User: My target is the flagellar protein FliT from Oceanidesulfovibrio: MPSADPETLLNHALDVADRELAFLMEGQVDEAAALAEDRAQLIEGAWKAGTLQELKPLREKLVQLQSMQGRLTEEARKLHAQVRDELARSRQESRRHAGYGNSLKTTPSFTRFLSKRG

My starting design is this nanobody: EVQLVESGGGLVQAGGSLRLSCAASGSIYRIIAWGWYRQAPGKQRVVVASIVGGSITRYSNSVKGRFTISRDNAKNTVYLQMNSLKPEDTAVYYCWLFTRSFQPYWGQGTQVTVSS

This is the structural model for those sequences.
């Protein structure tokens, strides 16, 4: 039985990242968080399934995913700031935090993933 | 512990249609991706179509516009609707499943033969 196809997993991770960004820009944090989890699993699966020979030609996709992780984190931070500002203006008594930004910060796995190549 | 059962293959004339089904059973963790690969005689197994979530789909260039992948979560089943079939689509089609366990699961394969 052949192993998982790492290129297919990474292509889907990129597809998921695009949809995730759209949800964040629309303010749909719960939907984006679910996709962030799927994206992380697809990338980890590609790492576990791929040999160095299979992963070498996929370097550009891994770099794109790292770049998208940074952008997704930035958009989540912007959304959190907007929510905090709205709560401060609307009600003085309530200071509820949205939970999305911290759960989105699993960046160390990307860094370890890229460094495995060295 | 996960079993994949494909059905729907067979012989069809060029221009015809087939619908493949793949039912998943067993100790299924969260399903992240489902897909179909095919292997023509003497060639490597290649991806045909895959789906993440309910609607994030990807197709190889050779099947775009002719094939449609979909899933029914209630039945744990993925489908491949194959329209406008060509002799070049002749292959064994394999269902493929990716879960949180990071181990891929493969079906036994179903033969699709497209005659001129």
């Amino acid at each position: 039985m052949p192993s998982a196809d790492p290129e297919t997993l990474l292509n889907h991770a990129l597809d998921v990242a695009d949809r995730e960004l759209a949800f964040l820009m629309e303010g749909q944090v719960d939907e984006a968080a679910a996709l962030a989890e799927d994206r992380a699993q697809l990338i980890e699966g590609a790492w576990k399934a791929g040999t160095l020979q299979e992963l070498k030609p996929l370097r550009e996709k891994l770099v794109q995913l790292q770049s998208m992780q940074g952008r997704l984190t930035e958009e989540a931070r912007k959304l959190h700031a907007q929510v905090r500002d709205e709560l401060a203006r609307s009600r003085q008594e309530s200071r509820r935090h949205a939970g999305y930004g911290n759960s989105l910060k699993t960046t160390p796995s990307f860094t370890r993933f890229l460094s495995k190549r060295g | 512990e996960v079993q994949l059962v494909e059905s729907g293959g067979g012989l069809v004339q060029a221009g015809g249609s087939l619908r493949l089904s793949c039912a998943a059973s067993g100790s299924i963790y969260r399903i992240i991706a489902w897909g179909w690969y095919r292997q023509a005689p003497g060639k490597q197994r290649v991806v045909v179509a895959s789906i993440v979530g309910g609607s994030i789909t990807r197709y190889s260039n050779s099947v775009k516009g002719r094939f449609t992948i979909s899933r029914d979560n209630a039945k744990n089943t993925v489908y491949l609707q194959m329209n406008s079939l060509k002799p070049e689509d002749t292959a064994v089609y394999y269902c493929w499943l990716f879960t949180r366990s990071f181990q891929p699961y493969w079906g036994q394969g179903t033969q699709v033969t497209v005659s001129s």

How does it sit on the target?

Reply: It lies across two helical stretches and the N-terminal loop. With each chain numbered sequentially, CDR2 covers target H12 through R19, CDR1 meets target D38, Q41 and L42, and CDR3 touches both helices and the loop. Framework residues also reach the target's N-terminus. All structures and binding outcomes here are computational estimates, and none has been measured.

User: Binder R58, in CDR2, touches target N11 and forms a salt bridge with D15. Should R to D at position 58 be considered a gain-of-binding variant?

Reply: No, it is predicted to lose much of its binding, and no reliable pose emerges. A carboxylate beside target D15 probably turns attraction into repulsion.

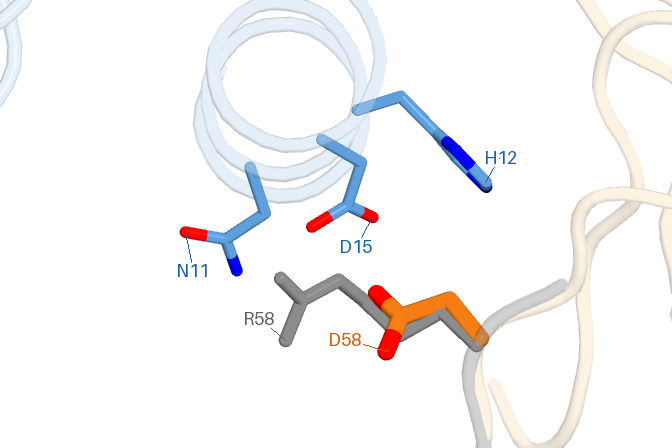
R to D at position 58, overlaid on the parent pose, with the old side chain gray, the new one orange, and target N11, H12 and D15 blue. Each close-up shows one of several predicted models, with close polar atoms joined by dashes; a bond that most other predictions lack is treated as absent in the text.

User: In CDR3, F98 rests against target L9, L42 and G45. Is F to P at position 98 a gain-of-affinity substitution?

Reply: No, it sharply reduces predicted affinity, leaving the pose uncertain. Proline likely cannot fill this hydrophobic patch, and may also distort the loop.

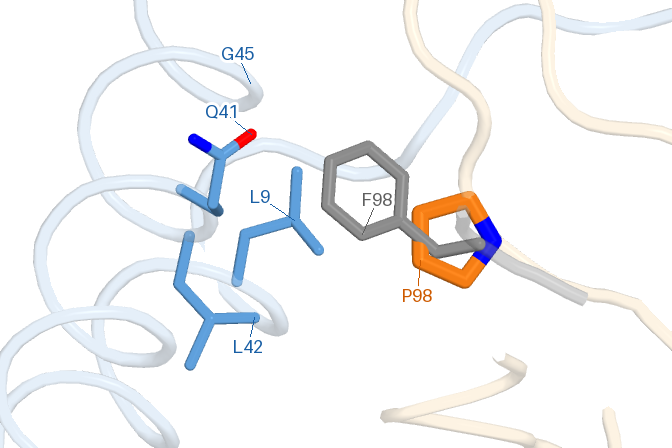
F to P at position 98, overlaid on the parent pose beside target L9, Q41, L42 and G45.

User: R30, in CDR1, forms a salt bridge with target D38. I'm deciding whether to order R to F at position 30. Does it bind better or worse than the parent sequence?

Reply: Worse; predicted binding drops steeply, with no dependable docking. The likely cost is replacing the acid's charged partner with a nonpolar ring.

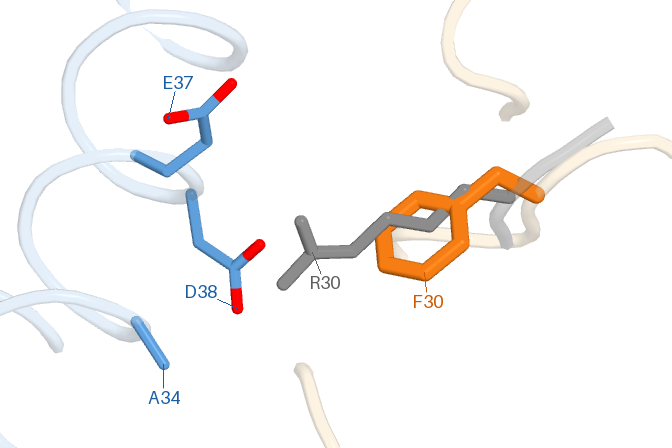
R to F at position 30, near target A34, E37 and D38.

User: S50, in CDR2, touches target H12 and hydrogen-bonds to it. I'm curious whether S to F at position 50 leaves the target bound more firmly.

Reply: No, far less firmly in the prediction, which finds no settled pose. Phenylalanine lacks the hydroxyl and probably crowds the histidine.

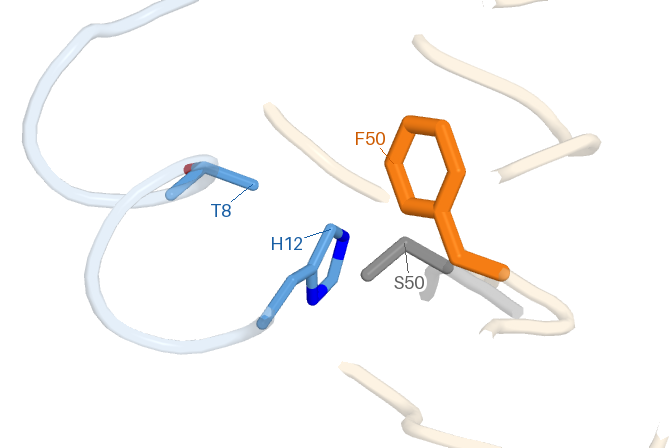
S to F at position 50, near target T8 and H12.

User: Will R to L at position 58, replacing the arginine beside target N11 and D15, let the binder engage more strongly?

Reply: No, it is expected to engage much less strongly, and its placement is unclear. A branched hydrocarbon may be a poor match for this polar patch.

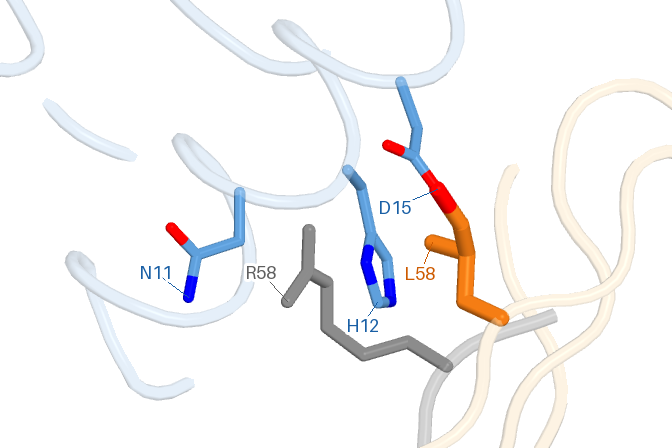
R to L at position 58, near target N11, H12 and D15.

User: S to Y at position 50 changes the serine bonded to target H12 but keeps a hydroxyl. Is this candidate a stronger binder?

Reply: No, it is modelled as far weaker, without a convincing pose. Tyrosine holds its hydroxyl much farther out, and both aromatic results suggest that space here is tight.

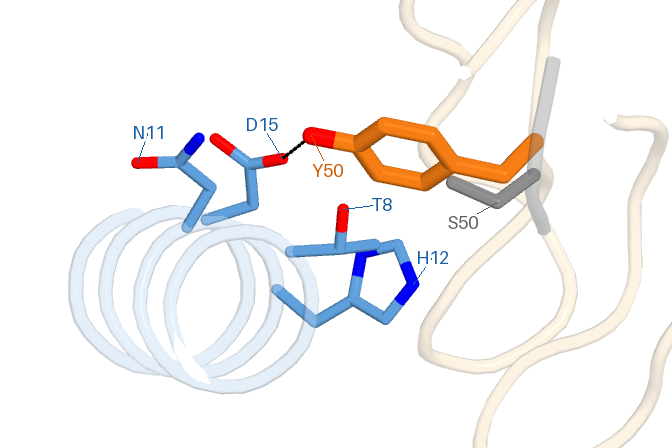
S to Y at position 50, near target T8, N11, H12 and D15.

User: I51, in CDR2, only grazes target H12. Should I to N at position 51 count as a gain of binding?

Reply: No, the computed loss is large, and no clear pose remains. Target contacts don't explain this; the isoleucine may support the nanobody's fold beneath CDR2.

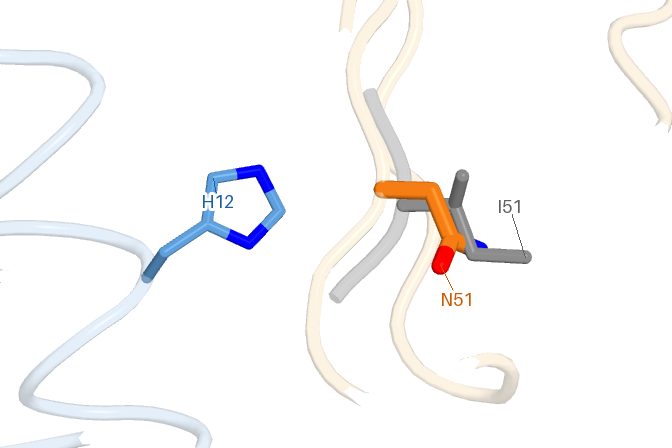
I to N at position 51, near target H12.

User: R to G at position 58 removes the side chain that meets target N11 and D15. Is it a gain-of-affinity substitution?

Reply: No, predicted affinity falls greatly, and the docking is unreliable. Glycine presumably leaves that surface uncovered and may loosen the backbone.

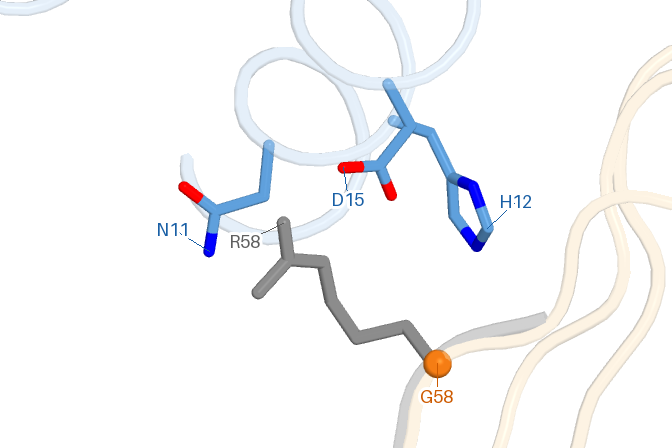
R to G at position 58, overlaid on the parent pose beside target N11, H12 and D15.

User: F102, in CDR3, lies against target Q41, E44, G45 and K48. If I order F to L at position 102, should I expect better or worse binding?

Reply: Better; predicted binding improves, and this candidate becomes the parent sequence. Leucine keeps target Q41, E44 and K48 but loses G45. Binder I32 gains contact with target D38, while binder S50 and F98 stop packing against target H12 and G45, respectively. A smaller side chain may let the loops settle more comfortably, though the contacts alone don't establish why.

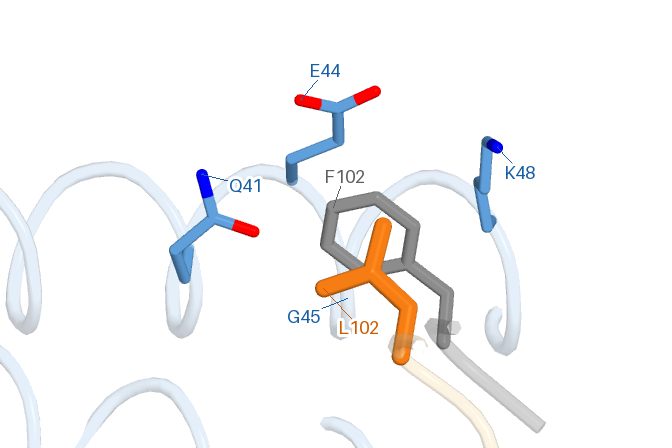
F to L at position 102, near target Q41, E44, G45 and K48.

User: P104, in CDR3, touches target S3 and A4. Does P to F at position 104 leave the target held more firmly?

Reply: No, much less firmly, as modelled. Phenylalanine touches only target A4. Binder F98 gains target Q41 and G45, and binder R100 also reaches Q41. However, binder Y37 loses its hydrogen bond to target T8, and binder W96 loses target L9. The large nonpolar ring may push the nanobody out of position near the target's N-terminus.

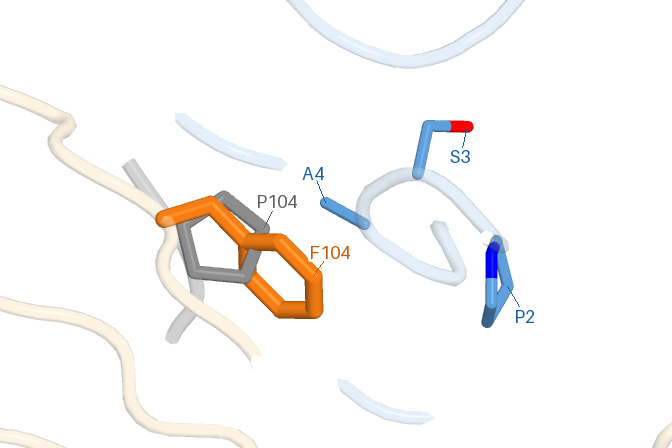
P to F at position 104, near target P2, S3 and A4.

User: I56, in CDR2, now leans on target V16 and R19. Will I to E at position 56 let the binder engage more strongly?

Reply: No, far less strongly by prediction, with no trustworthy pose. Glutamate could in principle pair with target R19, but it probably sacrifices nonpolar packing and brings a negative charge near target D15.

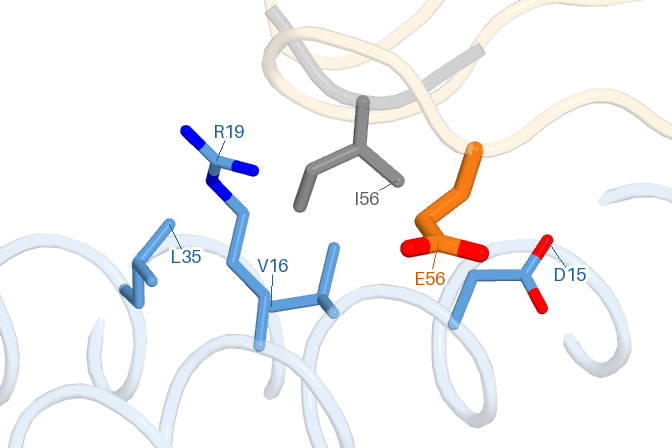
I to E at position 56, near target D15, V16, R19 and L35.

User: W96, in CDR3, contacts target L9. Does W to F at position 96 make a stronger binder?

Reply: No, it is predicted to bind about as well, so tryptophan stays. Phenylalanine makes no consistent target contact, which suggests that the tryptophan's contact contributes little.

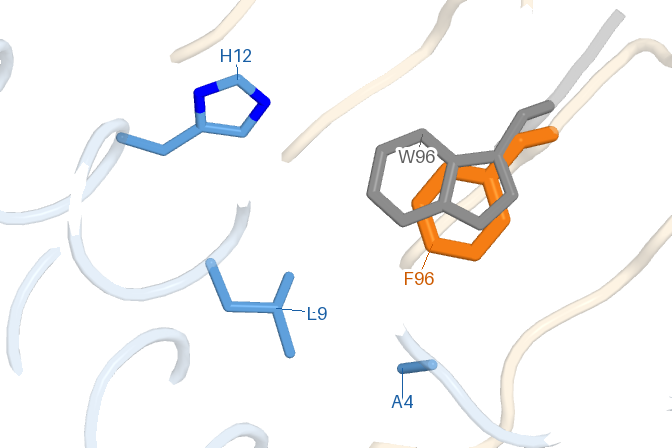
W to F at position 96, near target A4, L9 and H12.

User: Binder R58 currently touches target N11 and H12 and pairs with D15. Should R to H at position 58 be considered a gain-of-binding variant?

Reply: Yes, it gains predicted binding and joins L102 in the parent sequence. Histidine sits against target H12 alone, so the salt bridge appears dispensable. Binder V47 now packs against target T8 and binder S50 against target H12, while binder V52 loses target V16. A compact polar ring may fit here in a way that aspartate, leucine and glycine cannot.

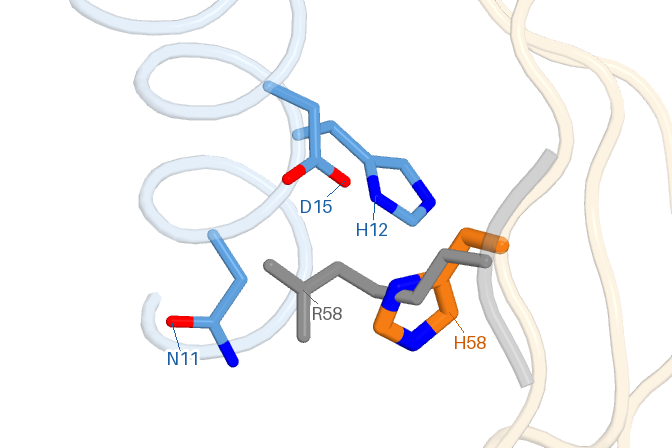
R to H at position 58, near target N11, H12 and D15.

User: In this parent sequence, I56 contacts target D15, V16 and R19. Is I to E at position 56 a gain-of-affinity substitution here?

Reply: No, it again cuts computed affinity heavily and leaves the pose unresolved. The same result with either residue at binder position 58 suggests that glutamate itself suits this site poorly.

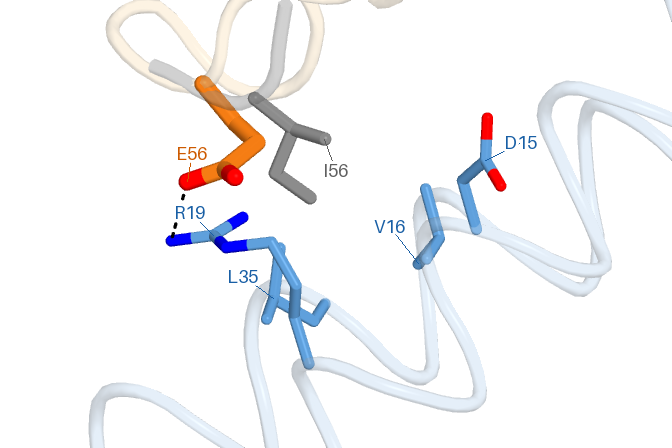
I to E at position 56, shown with target D15, V16, R19 and L35.

User: S55, in CDR2, only brushes target R19. I'm considering ordering S to D at position 55. Does it bind better or worse?

Reply: Neither, the prediction is about the same, and serine is retained. Aspartate forms a salt bridge with target R19, but the cost of shedding water from both charges may cancel the benefit.

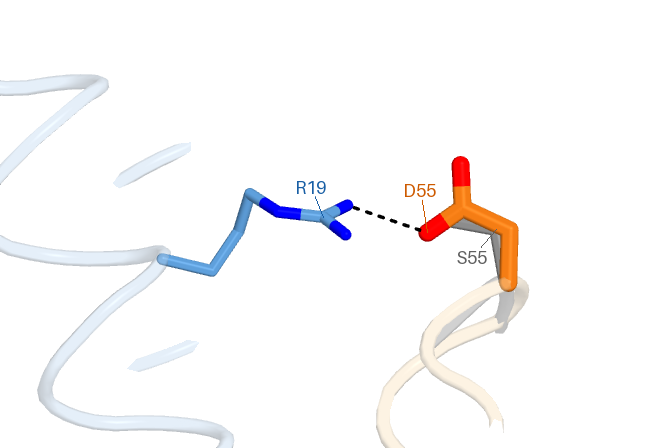
S to D at position 55, near target R19.

User: Binder F98 now rests on target L9 and L42. I'd like to know whether F to V at position 98 holds the target more firmly.

Reply: No, it is expected to hold far less firmly, with no well-defined pose. Together with proline, valine suggests that being nonpolar is insufficient without the ring's reach.

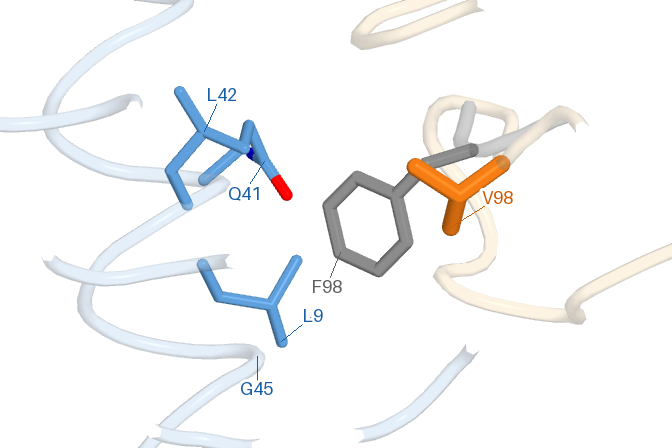
F to V at position 98, near target L9, Q41, L42 and G45.

User: V52, in CDR2, touches target H12. Will V to L at position 52 let the binder engage more strongly?

Reply: No, about as strongly in the model, so valine remains. Leucine keeps target H12 and adds D15 and V16, while binder I56 loses target D15. The two neighbours may simply be sharing out the same surface.

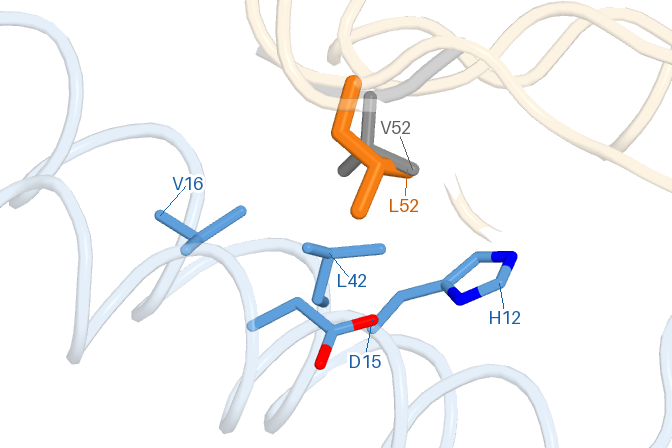
V to L at position 52, near target H12, D15, V16 and L42.

User: Binder P104 still lies against target S3 and A4. Is the candidate with P to H at position 104 a stronger binder?

Reply: Yes, it is predicted to be stronger, and the substitution is kept. Histidine touches target P2, S3, A4 and L9 and hydrogen-bonds to the A4 backbone. Phenylalanine's ring cannot make that bond, which may explain the difference. Binder S55 gains a hydrogen bond to target R19, and binder F98 and R100 add packing against target Q41 and E37, respectively. Packing is lost between binder S50 and target H12, and between binder L102 and target K48.

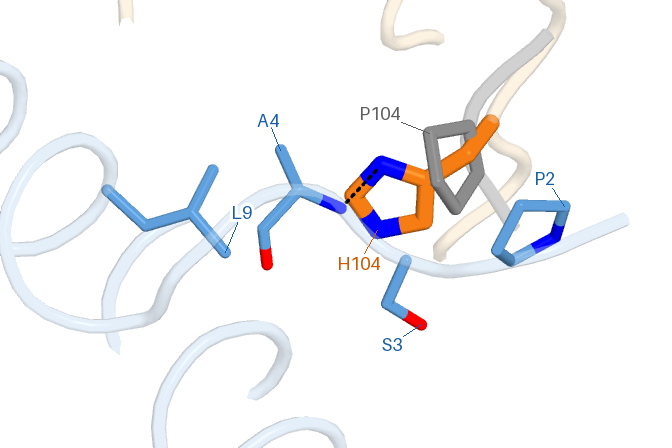
P to H at position 104, near target P2, S3, A4 and L9.

User: Which design comes out best overall?

Reply: The one combining F to L at position 102, R to H at position 58 and P to H at position 104. It has a confidently modelled interface and is predicted to bind far better than the start: EVQLVESGGGLVQAGGSLRLSCAASGSIYRIIAWGWYRQAPGKQRVVVASIVGGSITHYSNSVKGRFTISRDNAKNTVYLQMNSLKPEDTAVYYCWLFTRSLQHYWGQGTQVTVSS

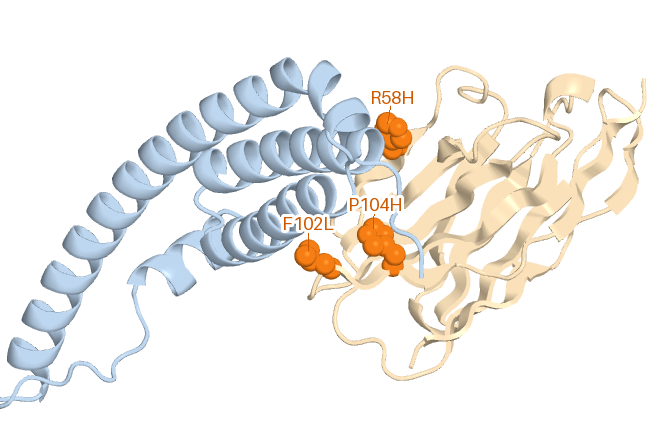
The whole final complex, with the target pale blue, the binder pale orange and the side chains that differ from the start as orange spheres.

User: What does this target want from a binder?

Reply: The predictions favor a nonpolar centre with well-fitted polar residues around it. Binder F98 supplies a large ring against target L9 and L42, and binder I56 a hydrophobic side chain at target V16. Binder R30 offers positive charge to target D38, joined by binder R100, which no candidate varies. Around target H12, the preference is for a small hydrogen-bonding residue at binder position 50 and histidine at 58. In CDR3, it is for leucine at 102 and histidine at 104, where the ring can bond to the target backbone.

The predictions disfavor aromatic bulk at binder position 50, phenylalanine at 30 or 104, smaller residues at 98, asparagine at 51, glutamate at 56, and aspartate, leucine or glycine at 58. Positions 52, 55 and 96 tolerate the substitutions tried without benefit, so an added contact or salt bridge does not by itself mean stronger predicted binding.